Q: The target is ribosomal RNA large subunit methyltransferase H from Clostridioides difficile.

Target sequence: MNISIVVVGKIKEKYLKLGIDEFKKRLSKYCKLEIIELDDEKAPENLSVKEMEIIKDKEGKKILGKIKHNSYVIALAIDGKGLSSEELAKTMSDLAVRGNSSLCFIIGGSLGLSDEVLGRADYRLSFSRMTFPHQMMRLILLEQIYRAYRINNGEPYHK

Starting minibinder, 81 residues: GKKTEEEIKQEFRELAEELKKIAKKRKSKELSIVYLTMMYFVGKPDFVENLEFYARIFSEMLKGVKLLKKVNKFFERYINQ

Structure prediction before any mutation:
């Protein structure tokens, strides 16, 4: 299975980057993982609601251009639906059985995701009711993908 | 005897609080993120069952931080319990 993660923004924190790299290393034996980092749009000092929507739309068009045509798309959104680790693992297993070779996760910028991206998403996922720093979401996502593979392969990690 | 899962988690939370103090003193957003990551994972119901995995993750995330020696001792103590 090919997994892509399309994310707006770059990880600048060394400690977070090192943690992310460890999960990427662990995942390399389960899937072809690609992380596509997009530059965030530079926001003006005084953002109106209209200006925020313009920036979100620009980011959204970049995101959509990176989604492979036949991908199942999961957008990370605070107002999305929760999944247990077992439910995420089942979703990934079911996609593989159905012949879907491409799964795309989307992590938006600090302003969130455009309506166009949310409309493209096949599922809107939330990991927590609490707001986490945006850059931490990439680490959490990678850990949950790794956990899903451990579950599906019956390997010790999850209980 | 052996410590309970909640006692083990509480010891890890205390290490996370030490990191939070270091992060505040240095005004470090990076270390603040590592603190939140520690608190996120210690809250998982299977944290204690997966200590070997978390030891590897936090070894990478705390590379170059003095607290890492204490964190490594924590994991060594309880992985073999």
């Amino acid at each position: 299975m090919n997994i892509s993660i399309v994310v707006v923004g770059k990880i600048k924190e060394k400690y977070l980057k090192l943690g992310i790299d460890e999960f990427k290393k662990r995942l390399s034996k389960y899937c072809k993982l690609e992380i596509i980092e997009l530059d965030d749009e530079k926001a003006p000092e005084n953002l109106s609601v209209k200006e925020m929507e313009i920036i979100k739309d620009k980011e959204g068009k970049k995101i959509l251009g990176k989604i492979k045509h036949n991908s199942y798309v999961i957008a990370l959104a605070i107002d999305g639906k929760g999944l247990s680790s077992e439910e995420l693992a089942k979703t990934m297993s079911d996609l593989a059985v159905r012949g879907n070779s491409s799964l795309c996760f989307i992590i938006g910028g600090s302003l969130g995701l455009s309506d166009e991206v949310l409309g493209r998403a096949d599922y809107r996922l939330s990991f927590s009711r609490m707001t986490f720093p945006h850059q931490m979401m990439r680490l959490i996502l990678l850990e949950q993908i790794y956990r899903a593979y451990r579950i599906n392969n019956g390997e010790p990690y999850h209980k | 005897g052996k410590k309970t899962e909640e006692e083990i988690k509480q010891e890890f939370r205390e290490l996370a609080e030490e990191l939070k103090k270091i992060a505040k003193k240095r005004k470090s957003k990076e270390l603040s993120i590592v603190y939140l990551t520690m608190m996120y994972f210690v809250g998982k119901p299977d944290f204690v069952e997966n200590l070997e995995f978390y030891a590897r993750i936090f070894s990478e995330m705390l590379k170059g931080v003095k607290l890492l020696k204490k964190v490594n001792k924590f994991f060594e103590r309880y992985i073999n319990q």

What is the site like?

A: It combines helical surfaces, from K14 to R26 and Q135 to R147, with loop residues E13, F132, P133 and Y157 to K159. All structures and binding effects described here come from computational prediction, not from laboratory measurement.

Q: What does I33L do in the binder's second helix?

A: The starting design cannot be placed reliably on the target, so I33 has no contacts to report. The edit gives a predicted gain, and this design becomes the current lead. L33 rests against target E13, Y15, P133 and M136. Leucine suits a helix better than beta-branched isoleucine, and its shape may better fit this largely nonpolar patch.

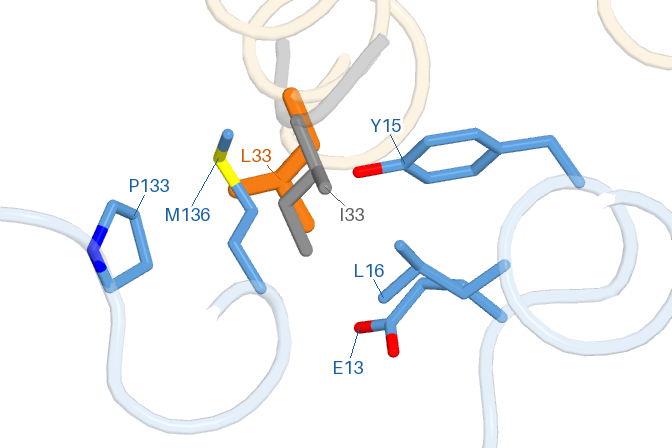
I33L near target E13, Y15, L16, P133 and M136, with the old side chain gray, the new one orange and target residues blue. These views use one predicted model apiece and draw its polar contacts as dashes; only those that persist from model to model count as bonds in the text.

Q: What about V34F/Y40Q, in the same helix?

A: V34 touches target Y15, while Y40 lies against target F132 and I140 and hydrogen-bonds to E143 and Q144. This design is a far poorer predicted binder and is dropped. It has no dependable placement. Glutamine may fail to replace tyrosine's ring and hydroxyl, or phenylalanine may crowd Y15.

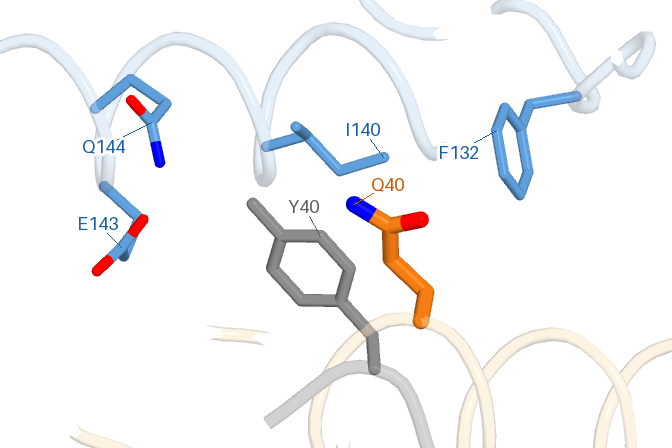
Y40Q with target F132, I140, E143 and Q144.

Q: And E5P, in the first helix?

A: E5 forms a salt bridge with target K159. Predicted binding is about the same, so the current lead stays. P5 has no consistent partner, and several contacts shift elsewhere, with binder L33 and V34 leaving target Y15 and binder T37 meeting target M136. The salt bridge appears dispensable.

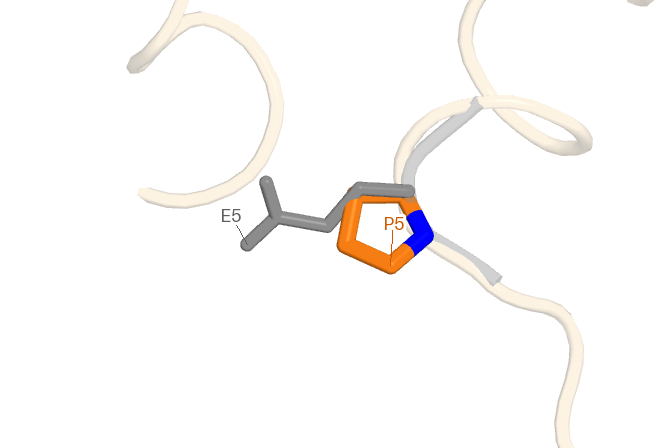
E5P, with the old binder laid onto the new pose and no target residue close enough to draw.

Q: How does L33E/L62F fare?

A: L33 sits among target E13, Y15, P133 and M136, while L62, in the third helix, makes no lasting target contact. The pair is strongly disfavored by the calculation and is set aside. No reliable complex emerges. A carboxylate in a nonpolar patch beside E13 is plausibly costly, though F62 could also disturb the binder's fold.

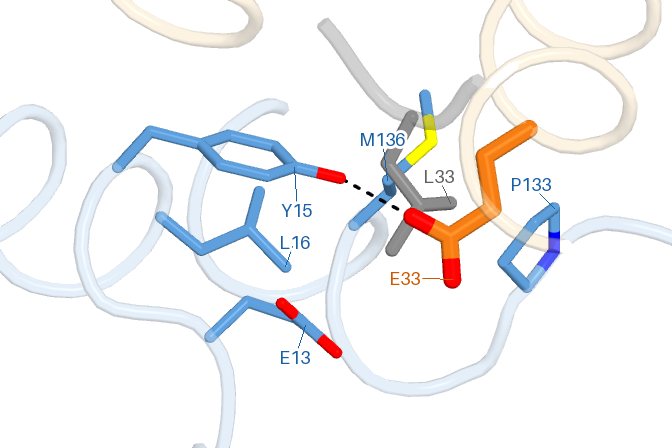
L33E with target E13, Y15, L16, P133 and M136.

Q: What happens with L36W/F41W?

A: Both are in the second helix, where L36 contacts target P133 and M136 and F41 contacts target F23 and E143. The edits are expected to reduce affinity and are not kept. The binder's position becomes uncertain, perhaps because one or both tryptophans are too bulky.

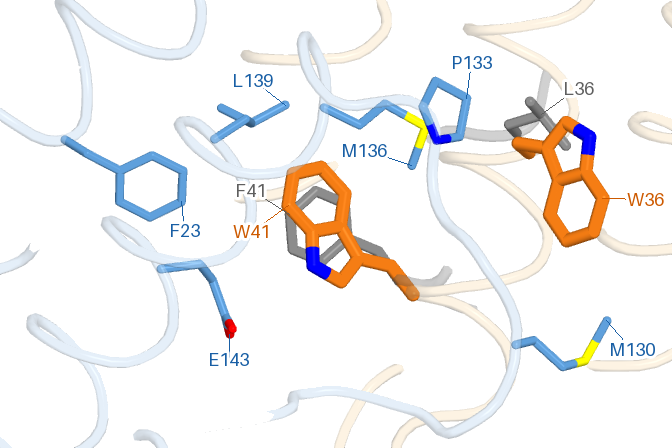
L36W/F41W with target F23, M130, P133, M136, L139 and E143.

Q: And D46W/E49D?

A: D46, in a binder loop, forms a salt bridge with target R147, touches Y157, H158 and K159, and hydrogen-bonds to the K159 backbone. E49, in the third helix, also touches K159. The result is a large predicted loss, leaving the current lead in place. New contacts cannot be assigned. Removing the charge that pairs with R147 is a plausible cause, but the shorter side chain at 49 may contribute.

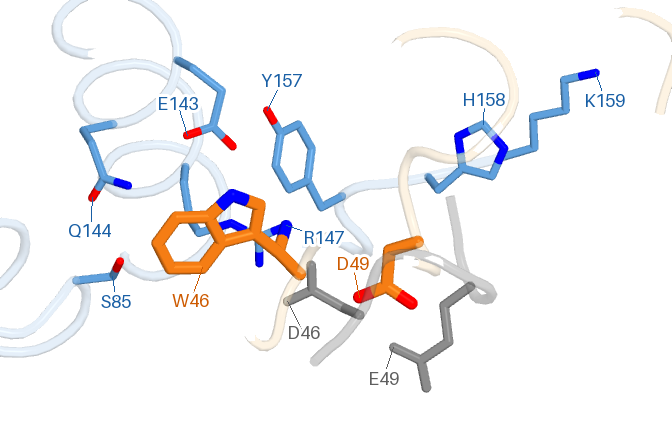
D46W/E49D with target residues including R147, Y157, H158 and K159.

Q: What comes of E30K/F41Y?

A: E30, in the second helix, touches target E13 and Y15 and hydrogen-bonds to the Y15 backbone. F41 meets target F23 and E143. The pair is predicted to destabilize the complex and is discarded. Without a trustworthy placement, it is unclear whether the charge reversal, the added hydroxyl or their combination is responsible.

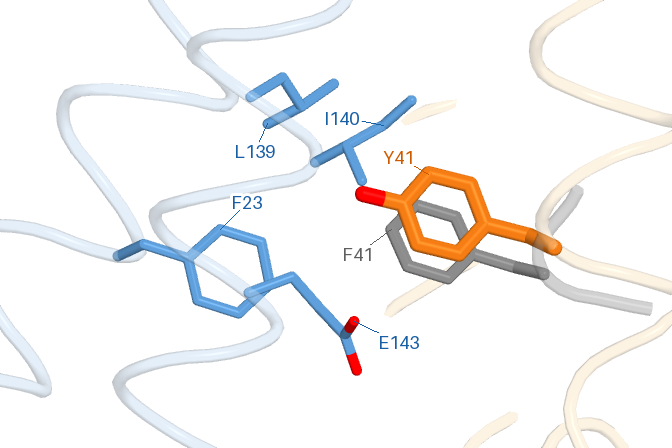
F41Y with target F23, L139, I140 and E143.

Q: What about K44R, in the loop?

A: K44 only grazes target E143, Q144 and R147. The design is a poorer predicted binder, so lysine stays. R44 just brushes R147. Binder D46 and Y54 gain hydrogen bonds to target H158 and R147, respectively, but binder F41 loses target F23, and binder E30 approaches the like-charged target E13. Those costs may outweigh the new bonds.

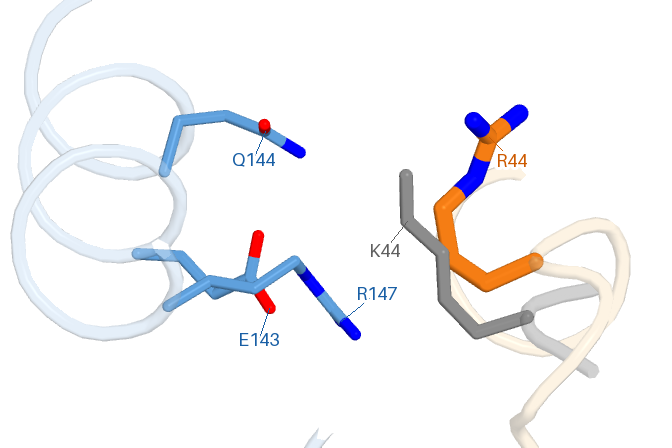
K44R with target E143, Q144 and R147.

Q: How does E30K/I57M fare?

A: E30 contacts target E13 and Y15, and I57, in the third helix, leans on target F23. This brings a large predicted gain, and the design becomes the current lead. The binder shifts: M57 meets target Y15, while K30 has no steady partner. Binder D46 gains a salt bridge to target R26, binder E60 reaches target K14, and binder L36 trades target P133 for F132. Binder L33 and V34 leave Y15. Flexible methionine may allow better seating, and lysine may be more comfortable near acidic E13, but neither edit is isolated.

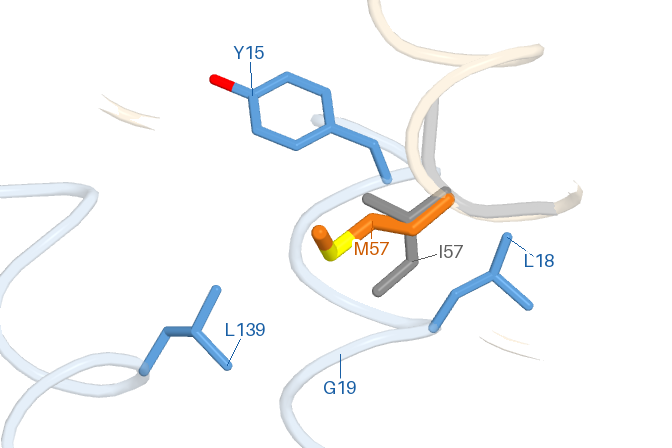
I57M with target Y15, L18, G19 and L139, the old binder laid onto the new pose.

Q: And E5P/M61G?

A: E5 now has no consistent target contact, and M61, in the third helix, lies against target Y15. The pair is expected to enhance affinity greatly, and both edits enter the current lead. P5 still lacks a partner, and G61 scarcely reaches Y15. Binder L33 gains a backbone hydrogen bond to Y15 and contact with target L16, and binder K30 meets target E13. Binder L36 loses target F132, and binder K44 loses its salt bridge to target E143.

Removing bulk at 61 may let Y15 settle against the second helix. The earlier neutral result for E5P alone supports that reading, though it comes from a different background.

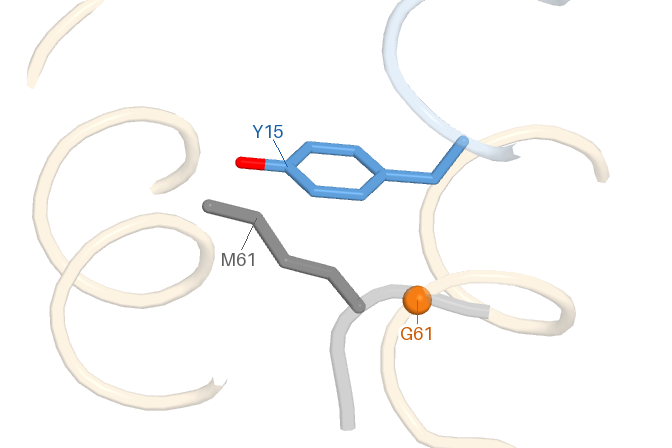
M61G with target Y15.

Q: What does P45D/N50W do?

A: Loop residue P45 touches target K159, and N50, in the third helix, hydrogen-bonds to target R26. Computed binding hardly changes, and neither edit is kept. The backbones of D45 and binder D46 hydrogen-bond to target H158, D46 loses target Y157, and W50 lies against R26. These exchanges may roughly cancel.

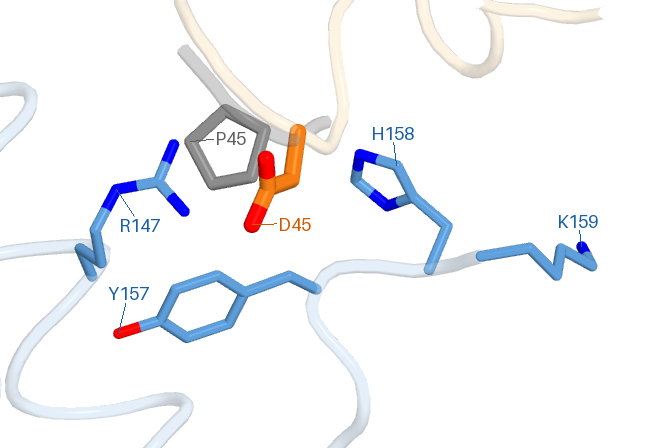
P45D with target R147, Y157, H158 and K159.

Q: What about M57L/G61A?

A: M57 rests on target Y15, which G61 only skims. The calculation has no clear preference, so the current lead stands. Both L57 and A61 contact Y15, while binder L33 and T37 lose their hydrogen bonds to it and L33 leaves target L16. The added methyl contact may offset those losses, suggesting room for a small side chain at 61.

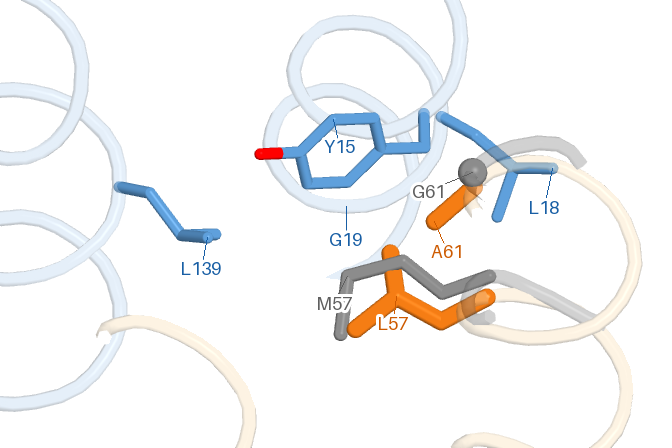
M57L/G61A with target Y15, L18, G19 and L139.

Q: And K27G/E60L?

A: K27, in a loop, has no regular target partner, while E60, in the third helix, lies along target K14, Y15 and L18. Expected affinity is about level, and the edits are not carried forward. G27 also lacks a partner, L60 keeps the same neighbors, and binder F53 and R56 gain contact with L18. Position 60 may depend more on packing than on charge.

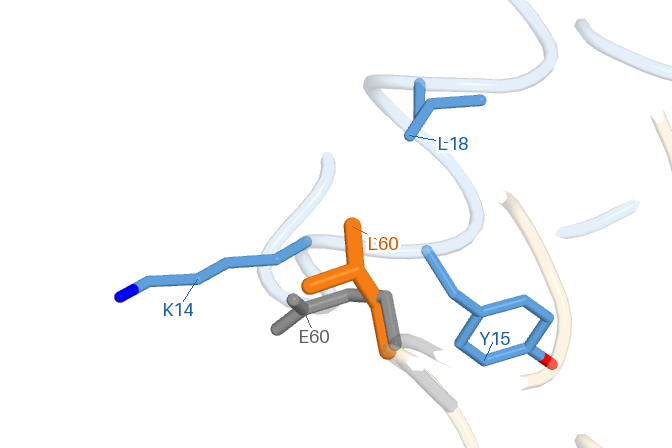
E60L with target K14, Y15 and L18.

Q: What happens with F41Y/N50D?

A: F41 now touches target F23 and L139, and N50 hydrogen-bonds to target R26. There is no clear predicted gain or loss, so the current lead remains. Y41 keeps L139 but exchanges F23 for target E143. D50 forms a salt bridge with R26 and a hydrogen bond to target Y157, and binder E49 pairs with target K159. The cost of stripping water from these polar groups may offset their new interactions.

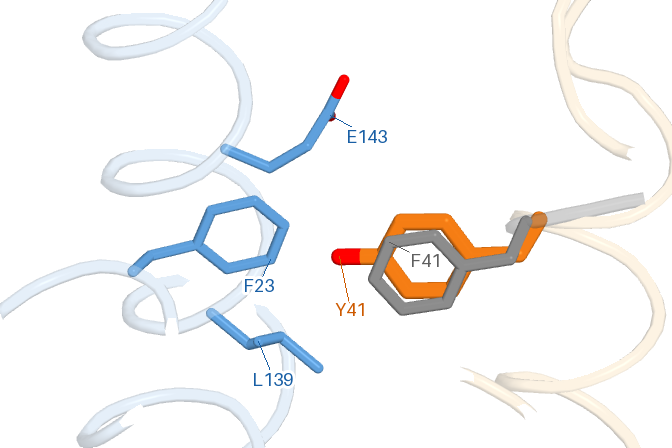
F41Y with target F23, L139 and E143.

Q: How does L36M/E60D fare?

A: L36 contacts target P133 and M136, and E60 contacts target K14, Y15 and L18. Predicted stability of the complex is essentially unchanged, and the pair is not adopted. Both replacements keep those neighbors, with D60 adding a hydrogen bond to the Y15 backbone. Each preserves its predecessor's chemistry, which probably explains the tolerance.

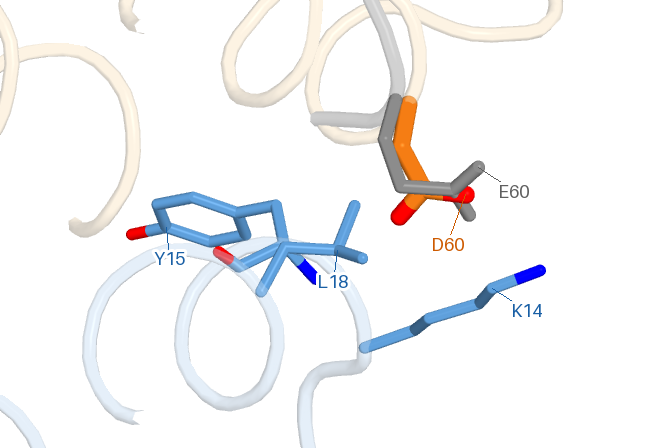
E60D with target K14, Y15 and L18.

Q: Which design is best overall?

A: The one carrying E5P/E30K/I33L/I57M/M61G. It is a far better predicted binder than the start, with a confidently modelled interface.

Its sequence: GKKTPEEIKQEFRELAEELKKIAKKRKSKKLSLVYLTMMYFVGKPDFVENLEFYARMFSEGLKGVKLLKKVNKFFERYINQ

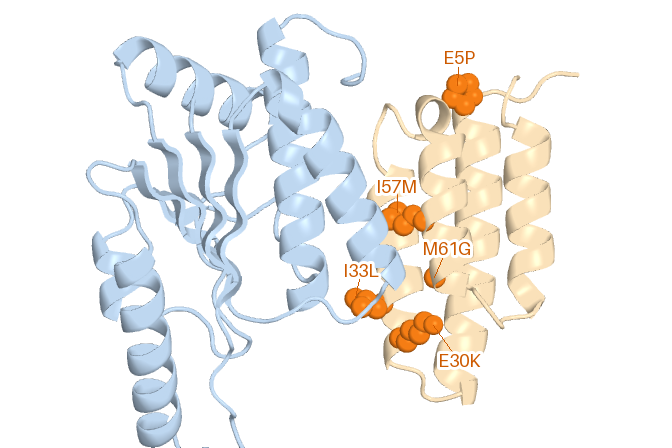
The whole final complex, with the target pale blue, the binder pale orange and side chains that differ from the start as orange spheres.

Q: What does this target want from a binder?

A: The predictions favor two helices fitted around target Y15, which hydrogen-bonds to binder T37 and the backbones of binder L33 and V34. They favor leucine at 33 and an aliphatic side chain at 36 against target P133 and M136. Near Y15, methionine or leucine at 57 works with glycine or alanine at 61.

Binder aromatics cover the neighboring surface: Y40 spans target F132 and I140 while bonding to E143 and Q144, and F41 and F53 meet target F23. Around them, binder D46 pairs with target R147, binder R56 with target E22, and binder N50 with target R26. Positions 45, 50 and 60 tolerate varied chemistry, and extra polar contacts there bring no clear predicted gain.

The calculation disfavors arginine at 44. It also disfavors designs that put a charge at 33, add bulky rings at 34 or at 36 and 41, or give up Y40 or D46, although those warnings all rest on paired edits.